Q: The target is the ribosomal processing cysteine protease Prp: MIRAVFGRDRVTVMGHAGYAPKGQDIVCAAASALVFALIGSLRQEENLREVVIRPGYVTAAAKGPCRAELELVRCGLAQLAAQYPQCVEVEGNCR

The starting binder is a nanobody: DVQLVESGGGLVQPGGSLRLSCAASESTFSDYLGAWYRQGPGEQRELVAVISAKGSTWYADSVKGRFTISRDNAKNMVYLLMSNLRPEDTAVYYCNRDDEEPWGQGTQVTVSS

How does it sit on the target?

A: All structures and outcomes here are computed, not measured. Numbering runs sequentially along each chain rather than following an antibody scheme.

The nanobody lies mainly against the target's strands. Its CDR1 Leu33 packs on target Val5 and Thr12, while framework Leu47 and CDR2 Val50 rest on target Tyr57. Also in CDR2, Trp58 covers target Met14, Arg54 and Tyr57 and hydrogen-bonds to the backbone of target Pro55. Binder Ser52 and the Lys54 backbone hydrogen-bond to target Glu91, and binder Ser56 to target Arg3. In CDR3, Asp98 and Glu100 form salt bridges with target Arg10, and Asp99 lies near target Glu50.

Each variant mutates the parent, meaning the best binder so far.

Q: After S52G+K54N+D98E, how well does this binder bind?

A: It is predicted to bind far less well, so the parent stays. The parent holds target Glu91 through Ser52 and Lys54, and target Arg10 through Asp98. The variant has no reliable predicted pose, and with both sites altered, no single mutation can be blamed.

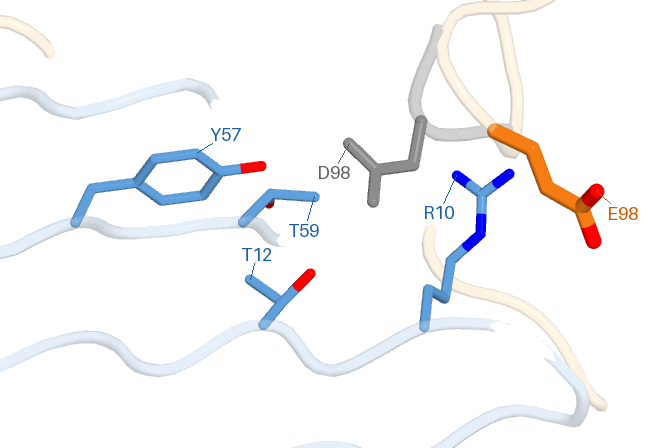
D98E, overlaid on the parent's pose, near target Arg10, Thr12 and Tyr57, with the old side chain gray, the new one orange and target residues blue. In every panel, a dashed line is a polar contact in that particular model; a bond that most other predictions lack is treated as absent in the text.

Q: Can you tell me whether D99N improves or worsens binding?

A: It is predicted to improve it. Binder Asp99 puts a negative charge beside target Glu50. Asparagine is similar in size but neutral, and it hydrogen-bonds to that glutamate and packs against it. Trading repulsion for a hydrogen bond likely explains the gain, and this variant becomes the parent.

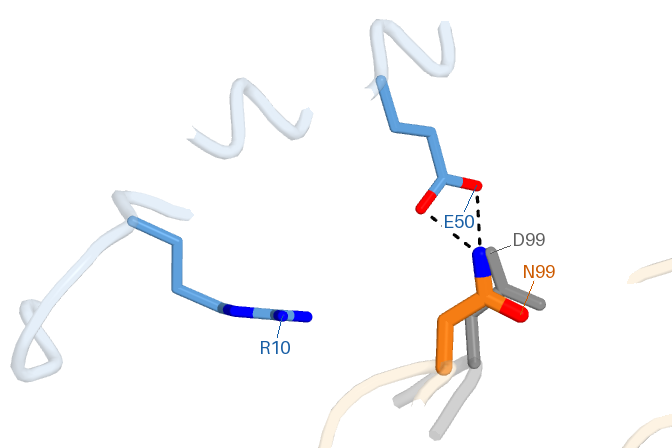
D99N with target Arg10 and Glu50.

Q: If the S56R+T57S+N99S variant were made, would it lose its grip?

A: Yes, its predicted grip loosens greatly, and it is dropped. In the parent, Ser56 bonds to target Arg3, Thr57 grazes target Met14, and Asn99 bonds to target Glu50. An arginine facing Arg3 could be repelled, but no dependable pose emerges to check that.

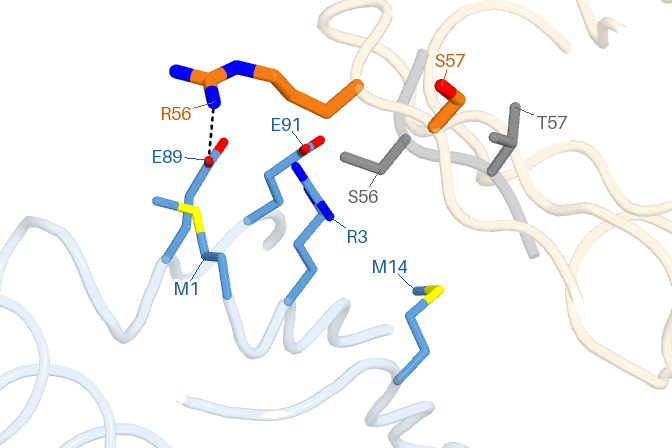
S56R and T57S near target Arg3, Met14 and Glu91.

Q: Does L33F+T57D compromise binding relative to the parent?

A: Yes, severely in the prediction, so the parent stands. Binder Leu33 fits against target Val5 and Thr12, where a rigid ring may be too bulky. T57D also adds charge at a position that skims target Met14. The variant's placement is uncertain, and either mutation could be responsible.

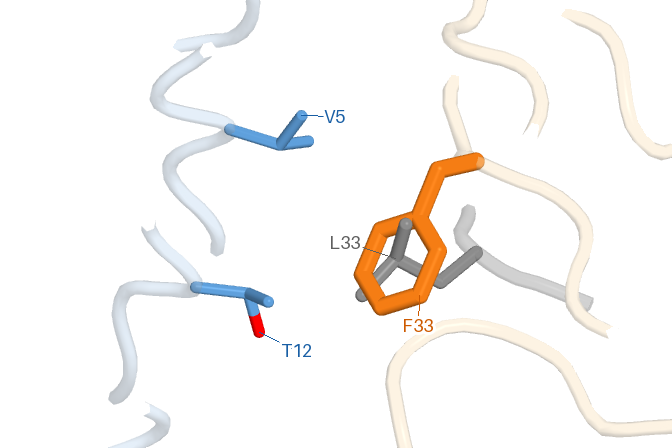
L33F with target Val5 and Thr12.

Q: Is the A53N variant likely to gain or lose affinity?

A: It is expected to lose affinity, and is set aside. Alanine and asparagine at this CDR2 position both only brush target Glu91, so the contacts don't explain the loss.

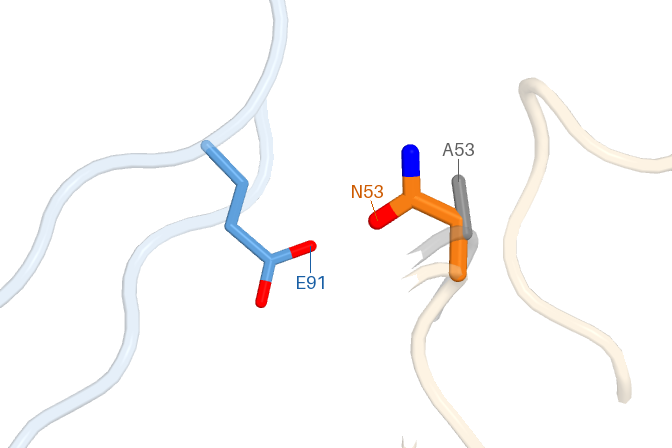
A53N beside target Glu91.

Q: Does L33T+N99K represent an improvement in binding?

A: No, it is a large predicted regression, and the parent is kept. Threonine offers less nonpolar surface to target Val5 and Thr12 than binder Leu33 does. Lysine could in principle pair with target Glu50, the partner of binder Asn99, but the variant finds no convincing pose.

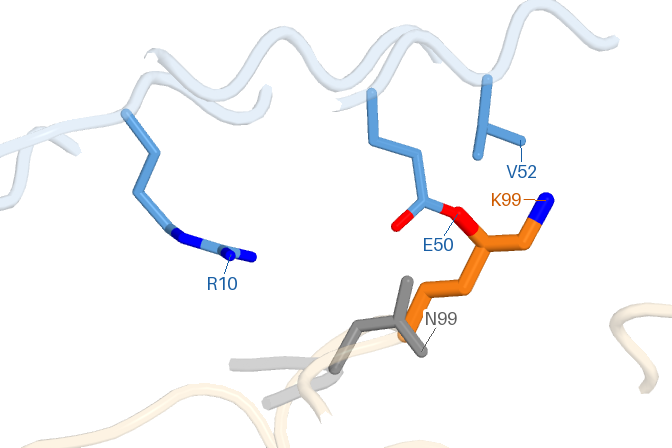
N99K near target Arg10, Glu50 and Val52.

Q: How well does the binder do after K54R+S56A?

A: It is predicted to bind better, and both mutations carry forward. Binder Arg54 keeps lysine's packing and backbone hydrogen bond with target Glu91, and adds a salt bridge to target Glu89. Binder Ala56 gives up serine's hydrogen bond to target Arg3 but still packs there. The new salt bridge is a plausible cause, though the two mutations are not separated.

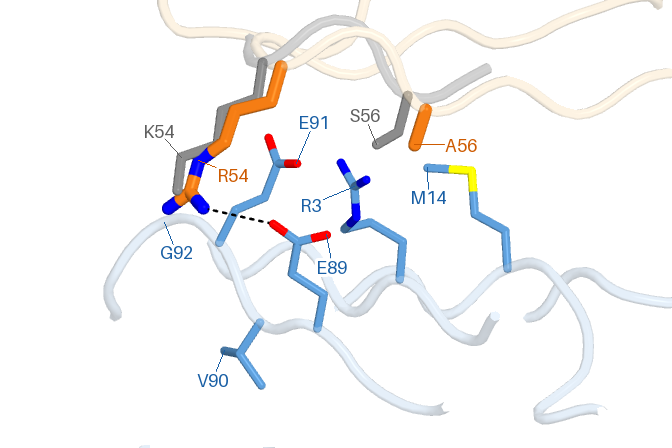
K54R and S56A with target Arg3, Glu89 and Glu91.

Q: Does L33G+S52N+N99F improve or worsen binding?

A: It is predicted to worsen it greatly, so nothing is kept. Glycine removes the binder side chain lying on target Val5 and Thr12, asparagine enlarges the serine bonded to target Glu91, and phenylalanine cannot make Asn99's hydrogen bond to target Glu50. With no trustworthy pose, their shares are unknown.

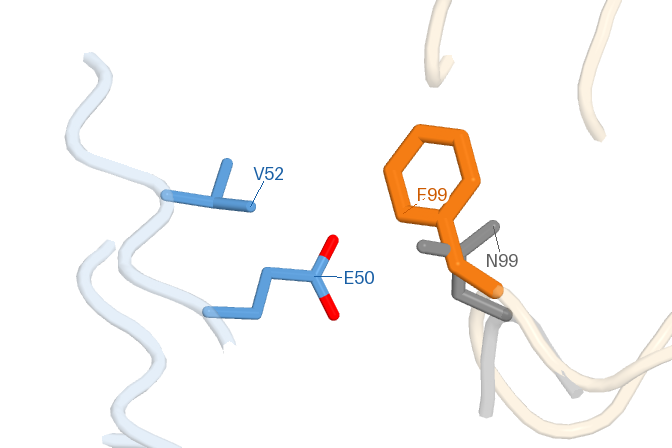
N99F, overlaid on the parent's pose, near target Glu50 and Val52.

Q: Would V50Y+S52H+A53H loosen the binder's grip?

A: Yes, the predicted grip is far weaker, and the parent remains. Binder Val50 packs on target Tyr57, while Ser52 and the Ala53 backbone bond to target Glu91. Replacing these small CDR2 side chains with rings may crowd the interface, although the variant cannot be placed with confidence.

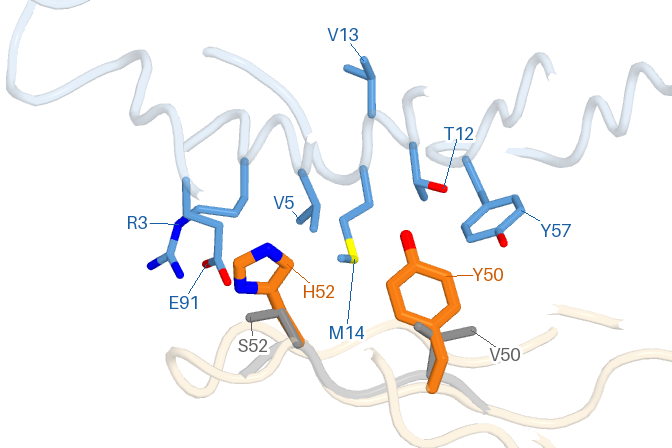
V50Y and S52H, overlaid on the parent's pose, near target Met14, Tyr57 and Glu91.

Q: Does R54K+A56D compromise binding?

A: Yes, heavily according to the prediction, and it is discarded without a settled pose. It replaces the binder arginine that bridges to target Glu89 and the alanine resting on target Arg3. Earlier parents sit well enough with Lys54, so suspicion falls on Asp56 or the combination, even though aspartate looks like a natural partner for Arg3.

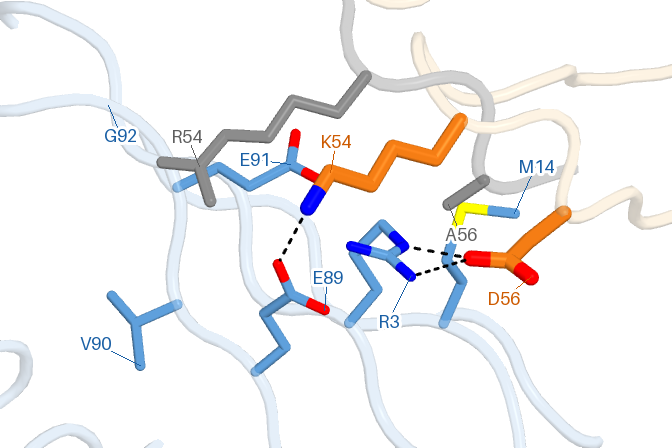
R54K and A56D with target Arg3, Glu89 and Glu91.

Q: Should V50L+A53L+T57N gain or lose affinity?

A: It is expected to lose affinity, leaving the parent in place. Binder Leu50 still packs on target Tyr57, Leu53 keeps the backbone bond to target Glu91 and adds packing, and Asn57 grazes target Met14 as threonine does. Binder Tyr32 even gains contact with target Val5, Gly7 and Arg10. These contacts don't account for the loss, and more contact need not mean a better fit.

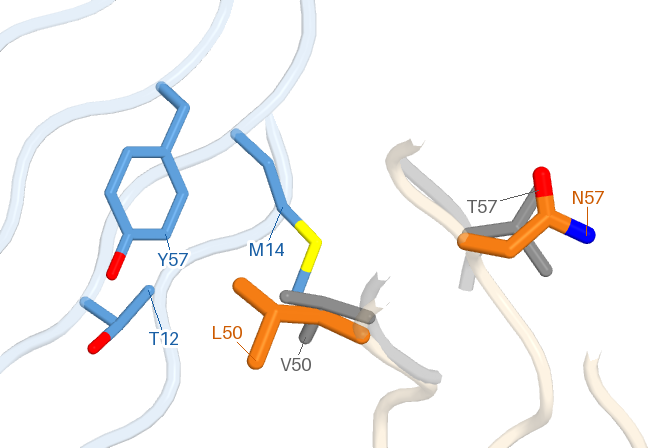
V50L and T57N near target Thr12, Met14 and Tyr57.

Q: Is V50A an improvement?

A: No, it is a predicted regression and is not kept. Binder Val50 packs on target Tyr57, which alanine scarcely reaches. Binder Leu33 also loses its packing on target Val5 and Thr12, suggesting that valine helps seat the wider nonpolar patch.

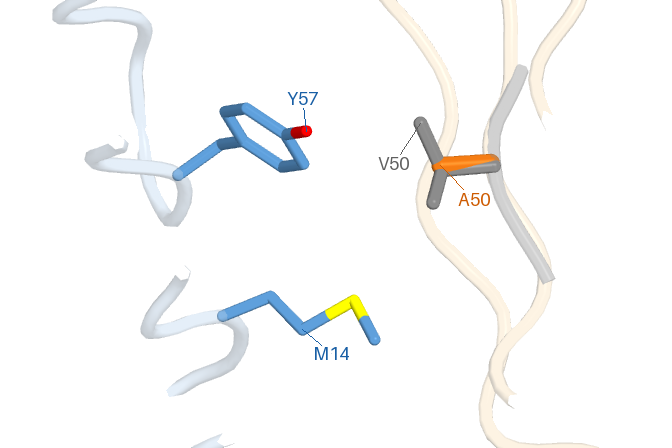
V50A with target Met14 and Tyr57.

Q: After D98E alone, how well does the binder bind?

A: It is expected to bind better than before, making this the new parent. Binder Glu98 keeps aspartate's salt bridge and backbone hydrogen bond with target Arg10, and adds hydrogen bonds to target Thr12 and Tyr57. Binder Glu100 also gains a salt bridge to target Arg49. The extra methylene seems to bring the same charge within reach of more partners. This suggests that the trouble in S52G+K54N+D98E came from the CDR2 mutations.

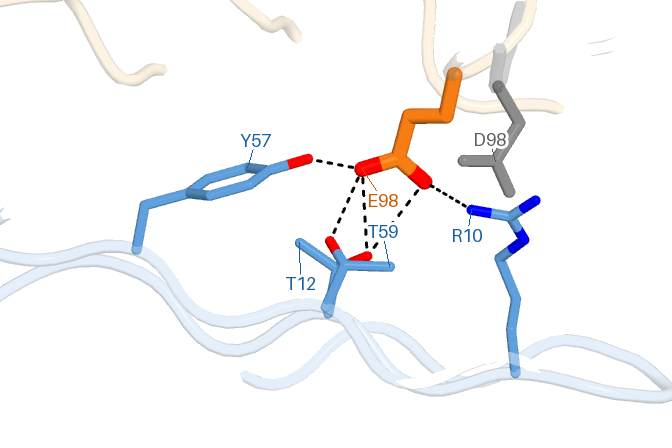
D98E with target Arg10, Thr12 and Tyr57.

Q: Can you tell me whether D31R+G34V+A53P helps or hurts binding?

A: It is predicted to help, and all three mutations join the parent. CDR1 positions 31 and 34 make no lasting target contact before or after. Binder Pro53 brushes target Val5 as well as the Glu91 that alanine grazes, and binder Glu98 gains packing on target Arg10. Proline and valine may stiffen the binder's backbone, but the contacts explain little, and no one mutation earns the credit.

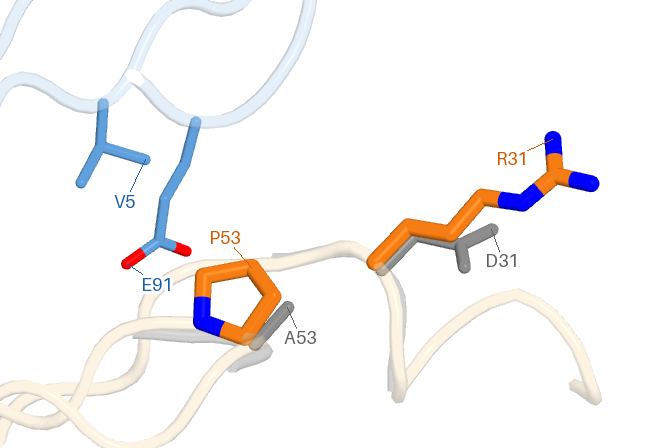
A53P and D31R, shown with target Val5 and Glu91.

Q: If R54K+N99E were made, would it lose grip?

A: Yes, its grip is expected to loosen, so the parent stays. Binder Lys54 holds on to target Glu91 but loses arginine's salt bridge to target Glu89 and its hydrogen bond to the backbone of target Val90. Binder Glu99 still packs on target Glu50, but a like charge replaces asparagine's hydrogen bond. Binder Glu98 also loses packing on target Thr12. Both mutations plausibly contribute.

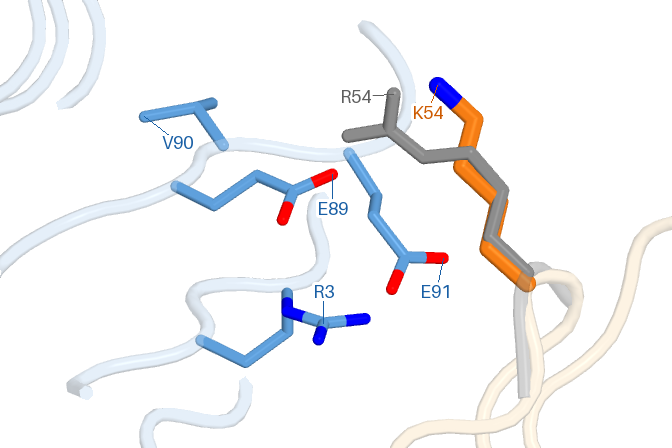
R54K near target Glu89, Val90 and Glu91.

Q: Does S52A compromise binding relative to the parent?

A: No, it roughly matches the parent in the prediction, and serine is retained. Binder Ala52 loses the hydrogen bond to target Glu91 and only lightly touches target Val5, Met14 and Glu91. That bond therefore seems dispensable. Since glycine, asparagine and histidine here appear in much poorer variants, a small side chain may matter more, though each came with other mutations.

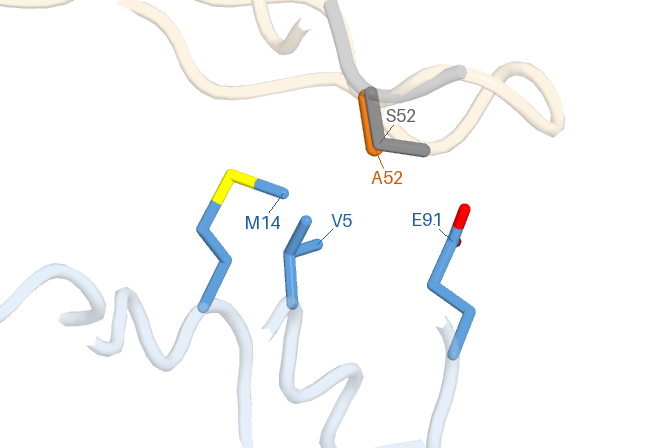
S52A with target Val5, Met14 and Glu91.

Q: Is S52N+P53T likely to gain or lose affinity?

A: It is predicted to lose a great deal, and is dropped. Binder Ser52 bonds to target Glu91, and Pro53 skims target Val5 and Glu91. Asparagine may be too large and threonine may relax the loop, but the pose is too uncertain to say.

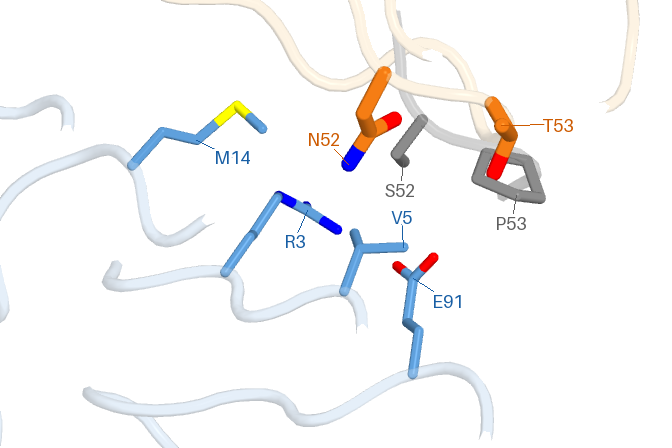
S52N and P53T near target Val5, Met14 and Glu91.

Q: Does L33Y represent an improvement?

A: No, it is a large predicted regression, so leucine stays. Binder Leu33 packs on target Val5 and Thr12, and this mutation alone leaves no credible pose. Together with the variants carrying phenylalanine, threonine or glycine here, it suggests a spot suited to a medium-sized aliphatic side chain.

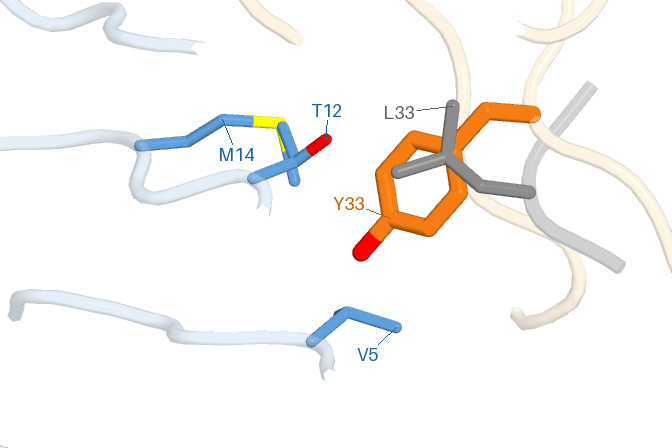
L33Y with target Val5, Thr12 and Met14.

Q: Which design is best overall?

A: The one carrying D31R+G34V+A53P+K54R+S56A+D98E+D99N, which has a confidently modelled interface and is predicted to bind far better than the start.

Its sequence is: DVQLVESGGGLVQPGGSLRLSCAASESTFSRYLVAWYRQGPGEQRELVAVISPRGATWYADSVKGRFTISRDNAKNMVYLLMSNLRPEDTAVYYCNRENEEPWGQGTQVTVSS

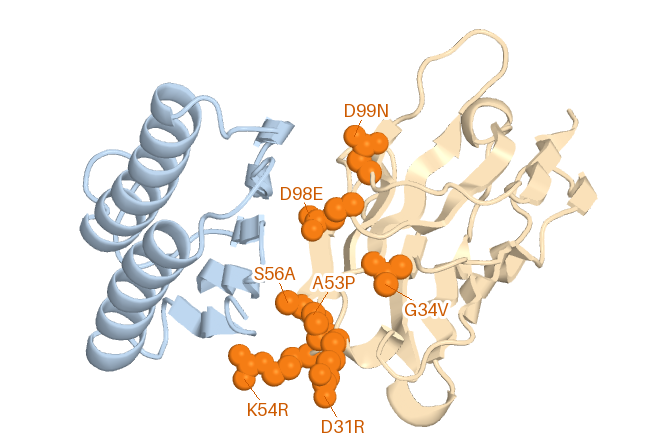
The final complex, with the target pale blue, the binder pale orange and side chains that differ from the start as orange spheres.

Q: What does this target want from a binder?

A: The predictions favor a closely fitted nonpolar center. Binder Leu33 lies on target Val5 and Thr12, and binder Val50 and Trp58 on target Met14 and Tyr57. Binder Leu47 also covers Tyr57, though it and Trp58 are never varied.

Around that center, they favor matched charge and reach. Binder Arg54 engages target Glu89, Val90 and Glu91. Binder Glu98 reaches target Arg10, Thr12 and Tyr57, and binder Glu100 pairs with target Arg10 and Arg49. Neutral Asn99 on the binder suits target Glu50. Small side chains appear to suit binder positions 52 and 56, and proline is accommodated at 53.

They disfavor tyrosine at binder position 33, shrinking Val50 to alanine, asparagine at 53 and an acid at 99. Less certainly, since the evidence comes from combined mutations, they also disfavor other replacements for Leu33, bulk at 50 or 52, and charge at 56.